Mutational study of a nanobody against a bacterial HMA domain-containing protein

A tyrosine projecting from a helix was the most distinctive residue of the site examined on this bacterial HMA domain-containing protein. Near it lay a loop proline and the exposed edge of a strand rich in acidic residues. The binder was a nanobody, and both chains were numbered sequentially. All structures were models, and each effect on binding came from calculation rather than experiment.

Target sequence: MKSIVLALATALTATAAWAGEQTVIVEVTGLTCPSCPYIAADAIKSLETVQILEVDYDAAAQLARYTVTYDDDVTSAAAVATASDGFGYPGRIVGDDGS

Starting nanobody: QVQLVESGGGLVQAGGSLRLSCAASGRTISDFITGWFRQAPGKEREIVGAIDGEGIIKYYADSVRGRVTISRDYAQNTVYLQMNSLKPEDTAVYYCAASTRDYGANWLAEEEYDYWGQGTQVTVSS

Predicted complex (target, then binder):
Amino acid sequence: MKSIVLALATALTATAAWAGEQTVIVEVTGLTCPSCPYIAADAIKSLETVQILEVDYDAAAQLARYTVTYDDDVTSAAAVATASDGFGYPGRIVGDDGS
Amino acid sequence: QVQLVESGGGLVQAGGSLRLSCAASGRTISDFITGWFRQAPGKEREIVGAIDGEGIIKYYADSVRGRVTISRDYAQNTVYLQMNSLKPEDTAVYYCAASTRDYGANWLAEEEYDYWGQGTQVTVSS
């Protein structure tokens, strides 16, 4: 009689979940001394899942740019950006859109 | 004891590139801050840049910022100074140096560096 062909309809839940890892650049200011970028790095690394790949310290400008990775299921860009604020080293997210 | 040997110097035309190498022995490069210094004829030796033992924190002097990159190779126990867009005023003897890590030390100052290489000449012709 009638054949019922049941097509699959697997909804592809390709939520754009990478491996959960995000990379941002945090610009941290107030770095008036050669040890300051280490102190700020310790503050940023204290966040769970956070790793620092590189820090470019500009002593004349008293700032550094931290290239940081984190798991966005556990922490956030905002948390990373402000991790050093409480030590007197304000941070903000810069330039992460492809350049 | 740390021993440092620079190489890669030479003659290059303005606008050119060179990569200097600082091969370390005696201790792993992860145990100290490596600084690159240069001394032009008749001038005081000045820092060019530095990299910490973990290879994460990097510094570049204003005179070379944007034109140089410090990197390292742990397997070869070597630190590199890549110099691009070279200018005649970059002509100098280039030295690598090692500083005992102490986060309170002024690692921008050459007197904080205990071990020095022999130097390698870089000459940039116009």
């Amino acid at each position: 009689m009638k054949s019922i062909v049941l097509a699959l309809a697997t909804a592809l839940t390709a939520t754009a979940a990478w491996a959960g890892e995000q990379t941002v650049i945090v610009e941290v200011t107030g770095l008036t001394c050669p040890s300051c970028p280490y102190i700020a790095a310790d503050a940023i690394k204290s966040l769970e899942t956070v790793q620092i790949l590189e820090v470019d310290y500009d002593a004349a400008a008293q700032l550094a740019r931290y290239t940081v990775t984190y798991d966005d299921d556990v922490t956030s860009a905002a948390a990373v950006a402000t991790a050093s604020d409480g030590f007197g080293y304000p941070g903000r997210i810069v330039g992460d859109d492809g350049s | 004891q740390v021993q440092l040997v620079e190489s890669g110097g030479g003659l290059v035309q303005a606008g050119g590139s060179l990569r200097l190498s600082c091969a370390a022995s005696g201790r792993t490069i992860s145990d100290f801050i490596t600084g690159w210094f240069r001394q032009a004829p008749g001038k005081e030796r000045e820092i060019v840049g530095a990299i910490d033992g973990e290879g994460i924190i990097k510094y570049y002097a204003d005179s070379v910022r944007g034109r140089v990159t410090i990197s390292r190779d742990y397997a070869q126990n070597t630190v590199y100074l890549q110099m691009n867009s070279l200018k005649p005023e970059d002509t100098a003897v280039y030295y690598c140096a090692a500083s005992t890590r102490d986060y309170g030390a002024n690692w921008l100052a050459e007197e904080e560096y205990d071990y020095w290489g022999q130097g390698t000449q870089v000459t940039v012709s116009s």

In the starting model, nanobody CDR2 paired its backbone with target Val55 and Tyr57, while framework Arg65 formed salt bridges with target Asp56 and Asp58. CDR3 covered target Pro34, Ser35 and the helical tyrosine, Tyr38. Every mutation was made in the nanobody, on the best design so far, termed the reference.

I56N+Y59E was a far poorer predicted binder, with no reliable placement on the target. In CDR2, Ile56 had rested against target Glu54 and shared a backbone hydrogen bond with target Val55, while Tyr59 had contacted target Tyr57 and Ala59. Both replacements gave up nonpolar surface, and the glutamate may have been repelled by the acidic strand.

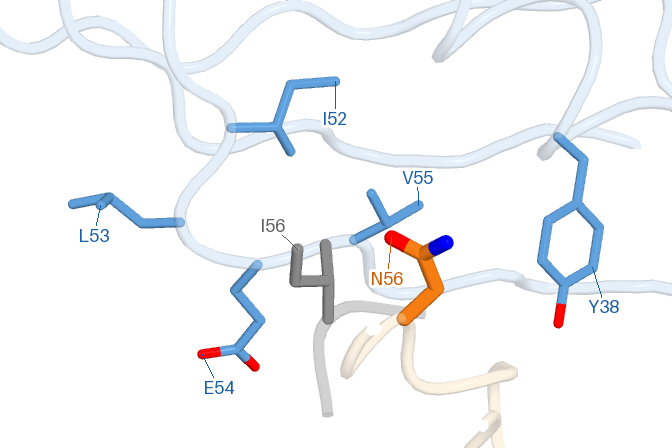
I56N laid onto the reference pose near target Glu54 and Val55, with the old side chain gray, the new one orange and target residues blue. Each close-up shows one of several predicted models, with close polar atoms joined by dashes; the description keeps to bonds found in a majority of the models.

Y103A+A105G was computed to be favorable and became the reference. In CDR3, Tyr103 had lain against target Ser35, whereas the alanine met target Tyr38. Position 105 only grazed target Pro34 before and after. Smaller side chains may have let the loop settle against the helix, although the two contributions could not be separated.

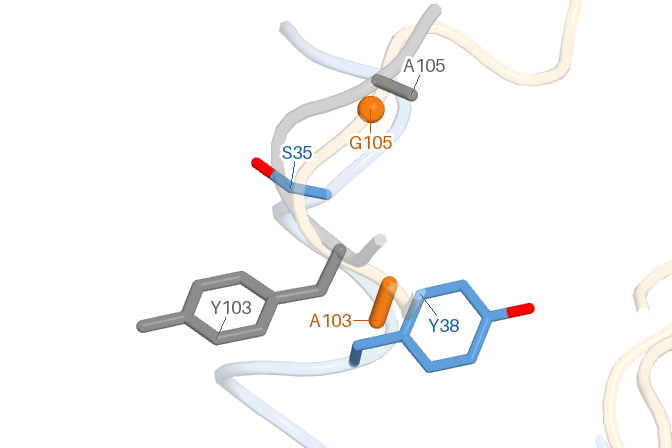
Y103A+A105G beside target Ser35 and Tyr38.

With W107E+L108F, the modelled interface deteriorated severely and the binding orientation became uncertain. Trp107 of CDR3 had contacted target Pro34, Tyr38 and Tyr57 and hydrogen-bonded to the Pro34 backbone, and Leu108 had leaned on the same proline. A charged glutamate was probably a poor substitute among these rings, though the bulkier phenylalanine may also have interfered.

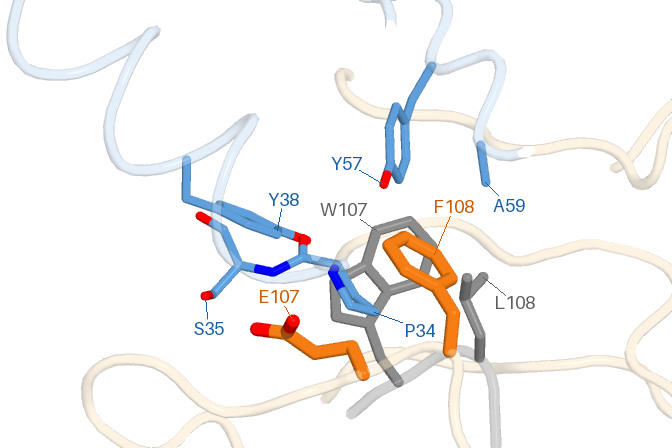
W107E+L108F among target Pro34, Tyr38 and Tyr57.

K58M+W107N was predicted to destabilize the complex greatly, leaving no dependable model of it. In the reference, Lys58 of CDR2 bound target Val55 and Tyr57 through its backbone, which methionine could in principle also do. Suspicion therefore fell more on the asparagine, which was too small to span the surface that Trp107 had covered.

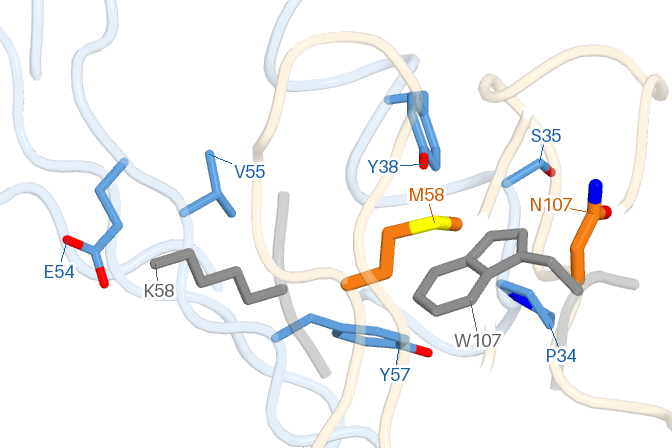
K58M+W107N laid onto the reference pose near target Pro34, Tyr38, Val55 and Tyr57.

G105Q+W107F was expected to reduce affinity sharply. Gln105 merely brushed target Pro34, as glycine had. Phe107 still contacted target Pro34 and Tyr57 but lost both Tyr38 and the hydrogen bond to the Pro34 backbone. An aromatic ring alone thus seemed insufficient, perhaps because the indole's reach and NH donor both mattered.

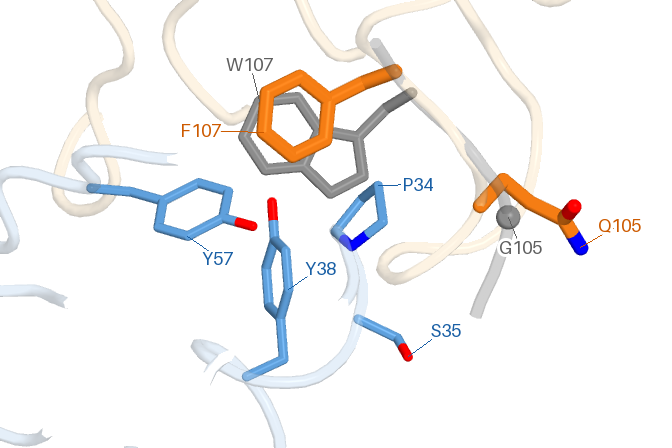
G105Q+W107F beside target Pro34, Tyr38 and Tyr57.

I57V+Y59D was computed to be highly unfavorable and could not be positioned with confidence. Valine shortened the CDR2 side chain lying against target Tyr38 and Val55. Aspartate, the more drastic change, replaced the ring that had met target Tyr57 and Ala59, and may have brought an unwelcome charge toward the acidic strand.

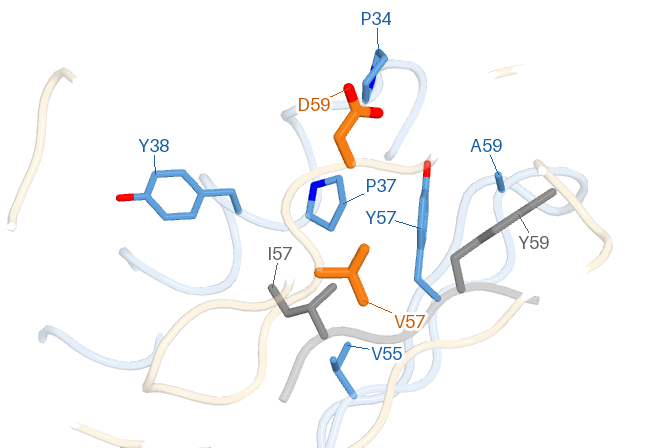
I57V+Y59D near target Tyr38, Val55, Tyr57 and Ala59.

I57V+G104Y was a better predicted binder and was carried forward. Val57 retained the contacts with target Tyr38 and Val55, which pointed to Y59D as the likelier fault in the preceding mutant. In CDR3, Gly104 had made no consistent contact, but tyrosine lay along target Ser35, Tyr38 and Ile39 and hydrogen-bonded to target Asp42. Nanobody Asp52 also gained a hydrogen bond to target Tyr38. Wider coverage of the helix plausibly explained the gain.

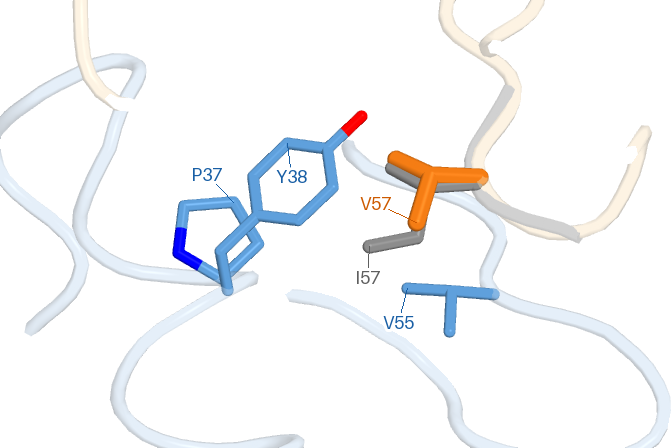
I57V beside target Pro37, Tyr38 and Val55.

For Y104L+W107K, the modelled interface deteriorated drastically, and no clear binding mode emerged. Leucine could not reproduce the hydrogen bond from Tyr104 to target Asp42. Lysine offered a flexible, charged chain where the flat indole had met target Pro34, Tyr38 and Tyr57. Either loss could have been responsible.

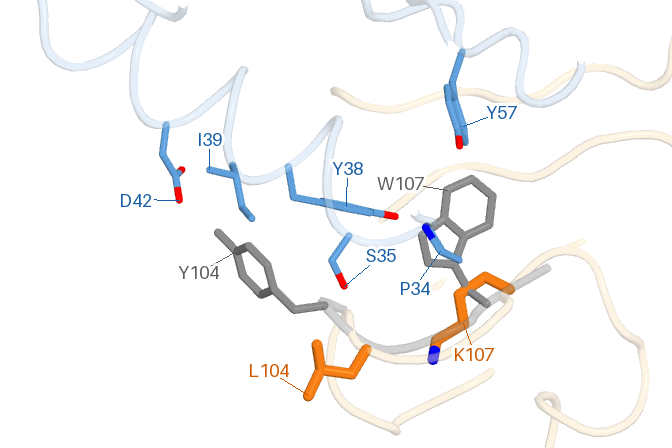
Y104L+W107K near target Pro34, Tyr38, Asp42 and Tyr57.

I33Y+W107L was predicted to destabilize the complex markedly. Position 33 in CDR1 stayed at the fringe of target Tyr38, while Leu107 only skimmed target Pro34 and Tyr38, losing Tyr57 and the hydrogen bond. Nanobody Asn106 gained contact with Pro34, but the Asp52 hydrogen bond and Ala103 contact with target Tyr38 disappeared, as did the Tyr104 contact with target Ile39. The smaller residue at 107 may have loosened its surroundings.

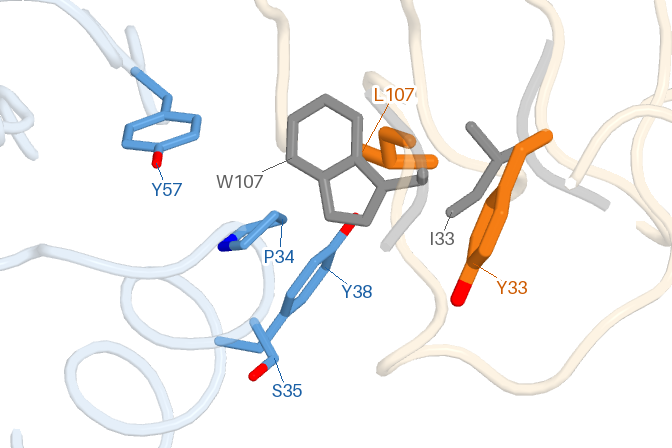
I33Y+W107L near target Pro34, Tyr38 and Tyr57.

Y59E+W107Y was expected to reduce affinity greatly and yielded no trustworthy complex. Tyrosine kept a ring at 107, but its hydroxyl might not have reached the target Pro34 backbone as the indole NH presumably had. Glutamate again removed the ring facing target Tyr57 and Ala59, so the tyrosine could not be judged alone.

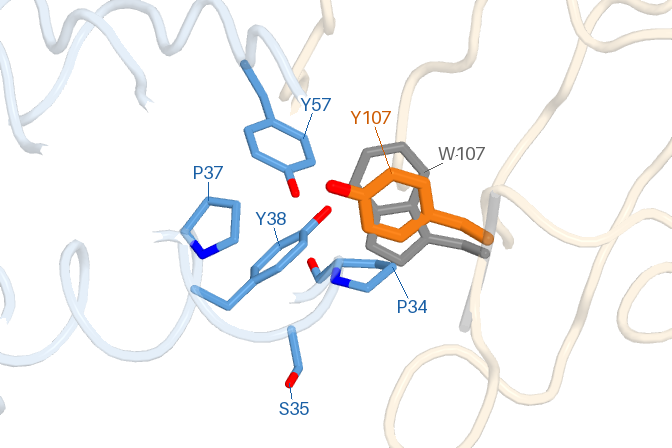
W107Y laid onto the reference pose among target Pro34, Tyr38 and Tyr57.

V57I+L108Q was a much poorer predicted binder, with an unresolved orientation. Isoleucine had already been accommodated against target Tyr38 and Val55 in earlier references. The likelier cause was therefore the polar glutamine, which replaced the nonpolar contact of Leu108 with target Pro34.

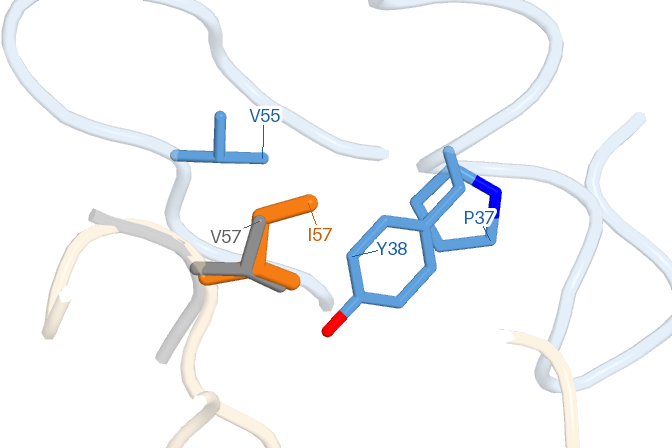
V57I beside target Pro37, Tyr38 and Val55.

D52E+L108F was computed to be strongly unfavorable, and its placement was unreliable. Asp52 of CDR2 had touched and hydrogen-bonded to target Tyr38, a geometry that the longer glutamate may have disturbed. Phenylalanine preserved the nonpolar character of Leu108 but may have had the wrong shape for the space beside target Pro34.

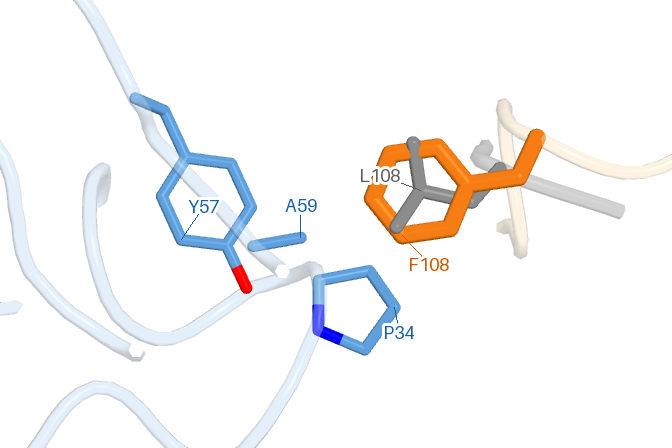
L108F near target Pro34, Tyr57 and Ala59.

Under D52T+Y59H, the modelled interface deteriorated badly and no convincing arrangement remained. Threonine removed the carboxylate that had engaged target Tyr38, and histidine offered target Tyr57 and Ala59 a smaller, more polar ring. Because histidine is not acidic, charge repulsion could not explain every setback involving position 59, and lost packing was a possible common cause.

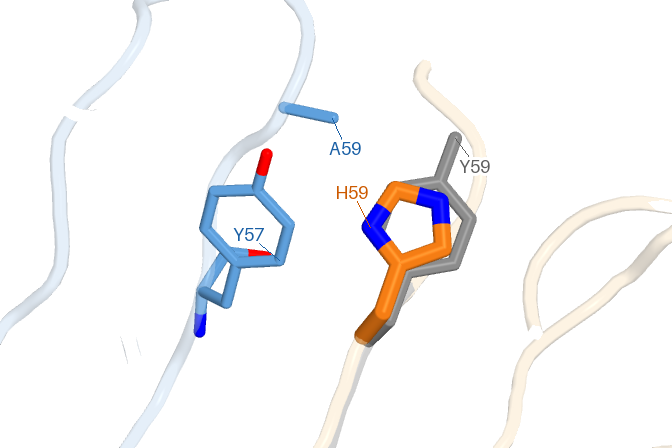
Y59H beside target Tyr57 and Ala59.

I33T+G105R left predicted affinity essentially unchanged, and the reference was retained. Thr33 lost the marginal contact with target Tyr38, and Arg105 brushed target Pro34 but no longer Ser35. Both positions appeared peripheral, which supported attributing the earlier losses with G105Q and I33Y mainly to the accompanying replacements of Trp107.

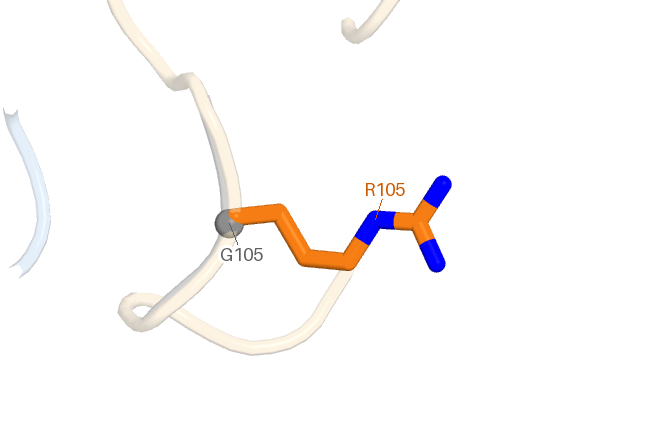
G105R, with no target residue near enough to be drawn.

K58R+L108W was predicted to destabilize the complex severely, and no credible orientation was found. Arginine conserved the charge of Lys58 and should have permitted its backbone bonds to target Val55 and Tyr57. Tryptophan was much larger than the leucine beside target Pro34, making crowding the more plausible explanation.

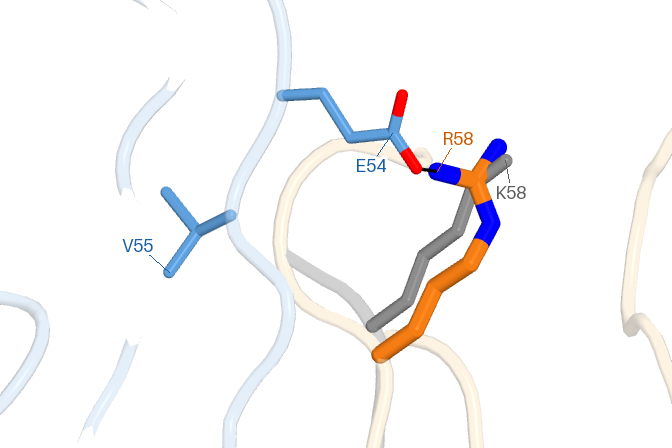
K58R beside target Glu54 and Val55.

Y104W+L108Y was expected to reduce affinity substantially, with the two chains no longer reliably placed. Tryptophan lacked the hydroxyl with which Tyr104 could reach target Asp42, and added bulk along the helix. Tyrosine again put a ring in place of the leucine on target Pro34, so the effect at 104 remained ambiguous.

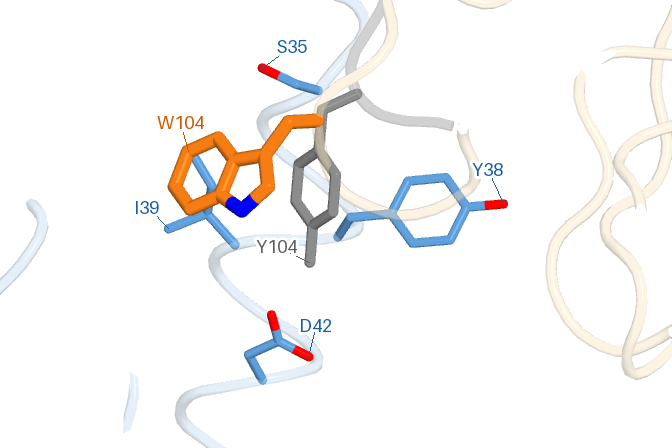
Y104W beside target Ser35, Tyr38, Ile39 and Asp42.

V57F+Y104R was expected to enhance affinity and replaced the reference. Phe57 kept the contacts with target Tyr38 and Val55 and extended to target Pro37 and Ala41, apparently filling nonpolar space between helix and strand. Arg104 gave up target Ser35 and Ile39 but stayed against Tyr38 and formed a salt bridge with Asp42. Nanobody Lys58 gained contact with target Glu54, and Leu108 with target Tyr57, while Asp52 lost its hydrogen bond to target Tyr38. Either mutation, or both, could have supplied the gain.

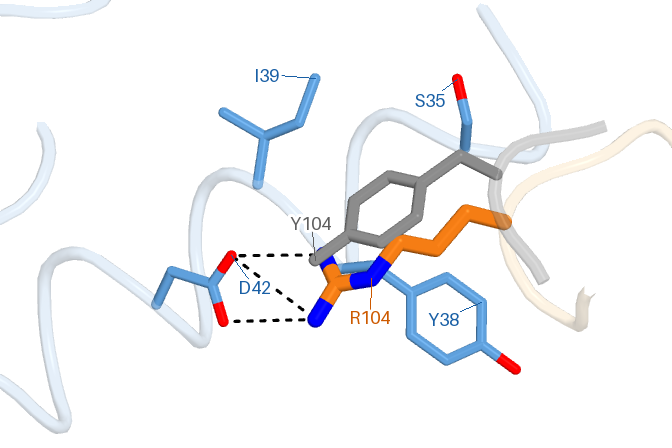
Y104R beside target Ser35, Tyr38, Ile39 and Asp42.

This mutant was the best design overall. It differed from the start by I57F+Y103A+G104R+A105G and was a far better predicted binder, with a confidently modelled interface.

Final nanobody: QVQLVESGGGLVQAGGSLRLSCAASGRTISDFITGWFRQAPGKEREIVGAIDGEGIFKYYADSVRGRVTISRDYAQNTVYLQMNSLKPEDTAVYYCAASTRDARGNWLAEEEYDYWGQGTQVTVSS

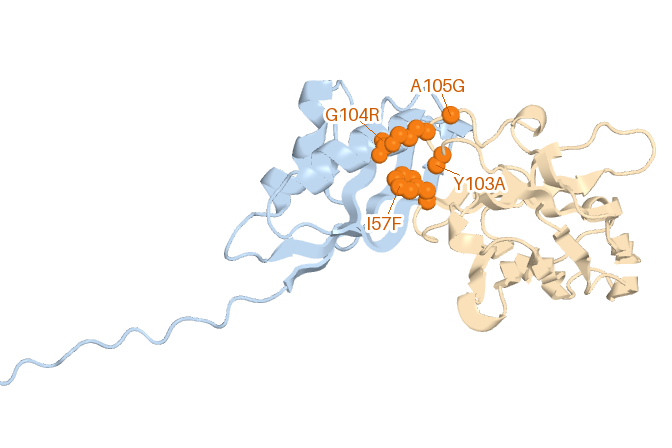
The whole final complex, with the target pale blue, the nanobody pale orange and side chains differing from the start as orange spheres.

The predictions favored a binder that surrounded target Tyr38 while pairing with the neighboring strand. On the helix side, they favored a nonpolar residue at nanobody position 57, with phenylalanine in the best design, and small residues such as alanine at 103. At 104, they favored a long side chain able to bond to target Asp42, as tyrosine and arginine did. Along the strand, every reference kept the backbone pairing of nanobody Ile56 and Lys58 and the ring of Tyr59, and the best design retained the salt bridges from Arg65 to target Asp56 and Asp58.

Over target Pro34, the predictions favored tryptophan at nanobody position 107 and leucine at 108. Every mutant that replaced Trp107, Leu108 or Tyr59 was a far poorer predicted binder, although each carried a second mutation. The changes to avoid were therefore loss of the indole at 107, aromatic or polar residues at 108, and acidic or smaller polar residues at 59, whereas the peripheral positions 33 and 105 appeared to allow more freedom.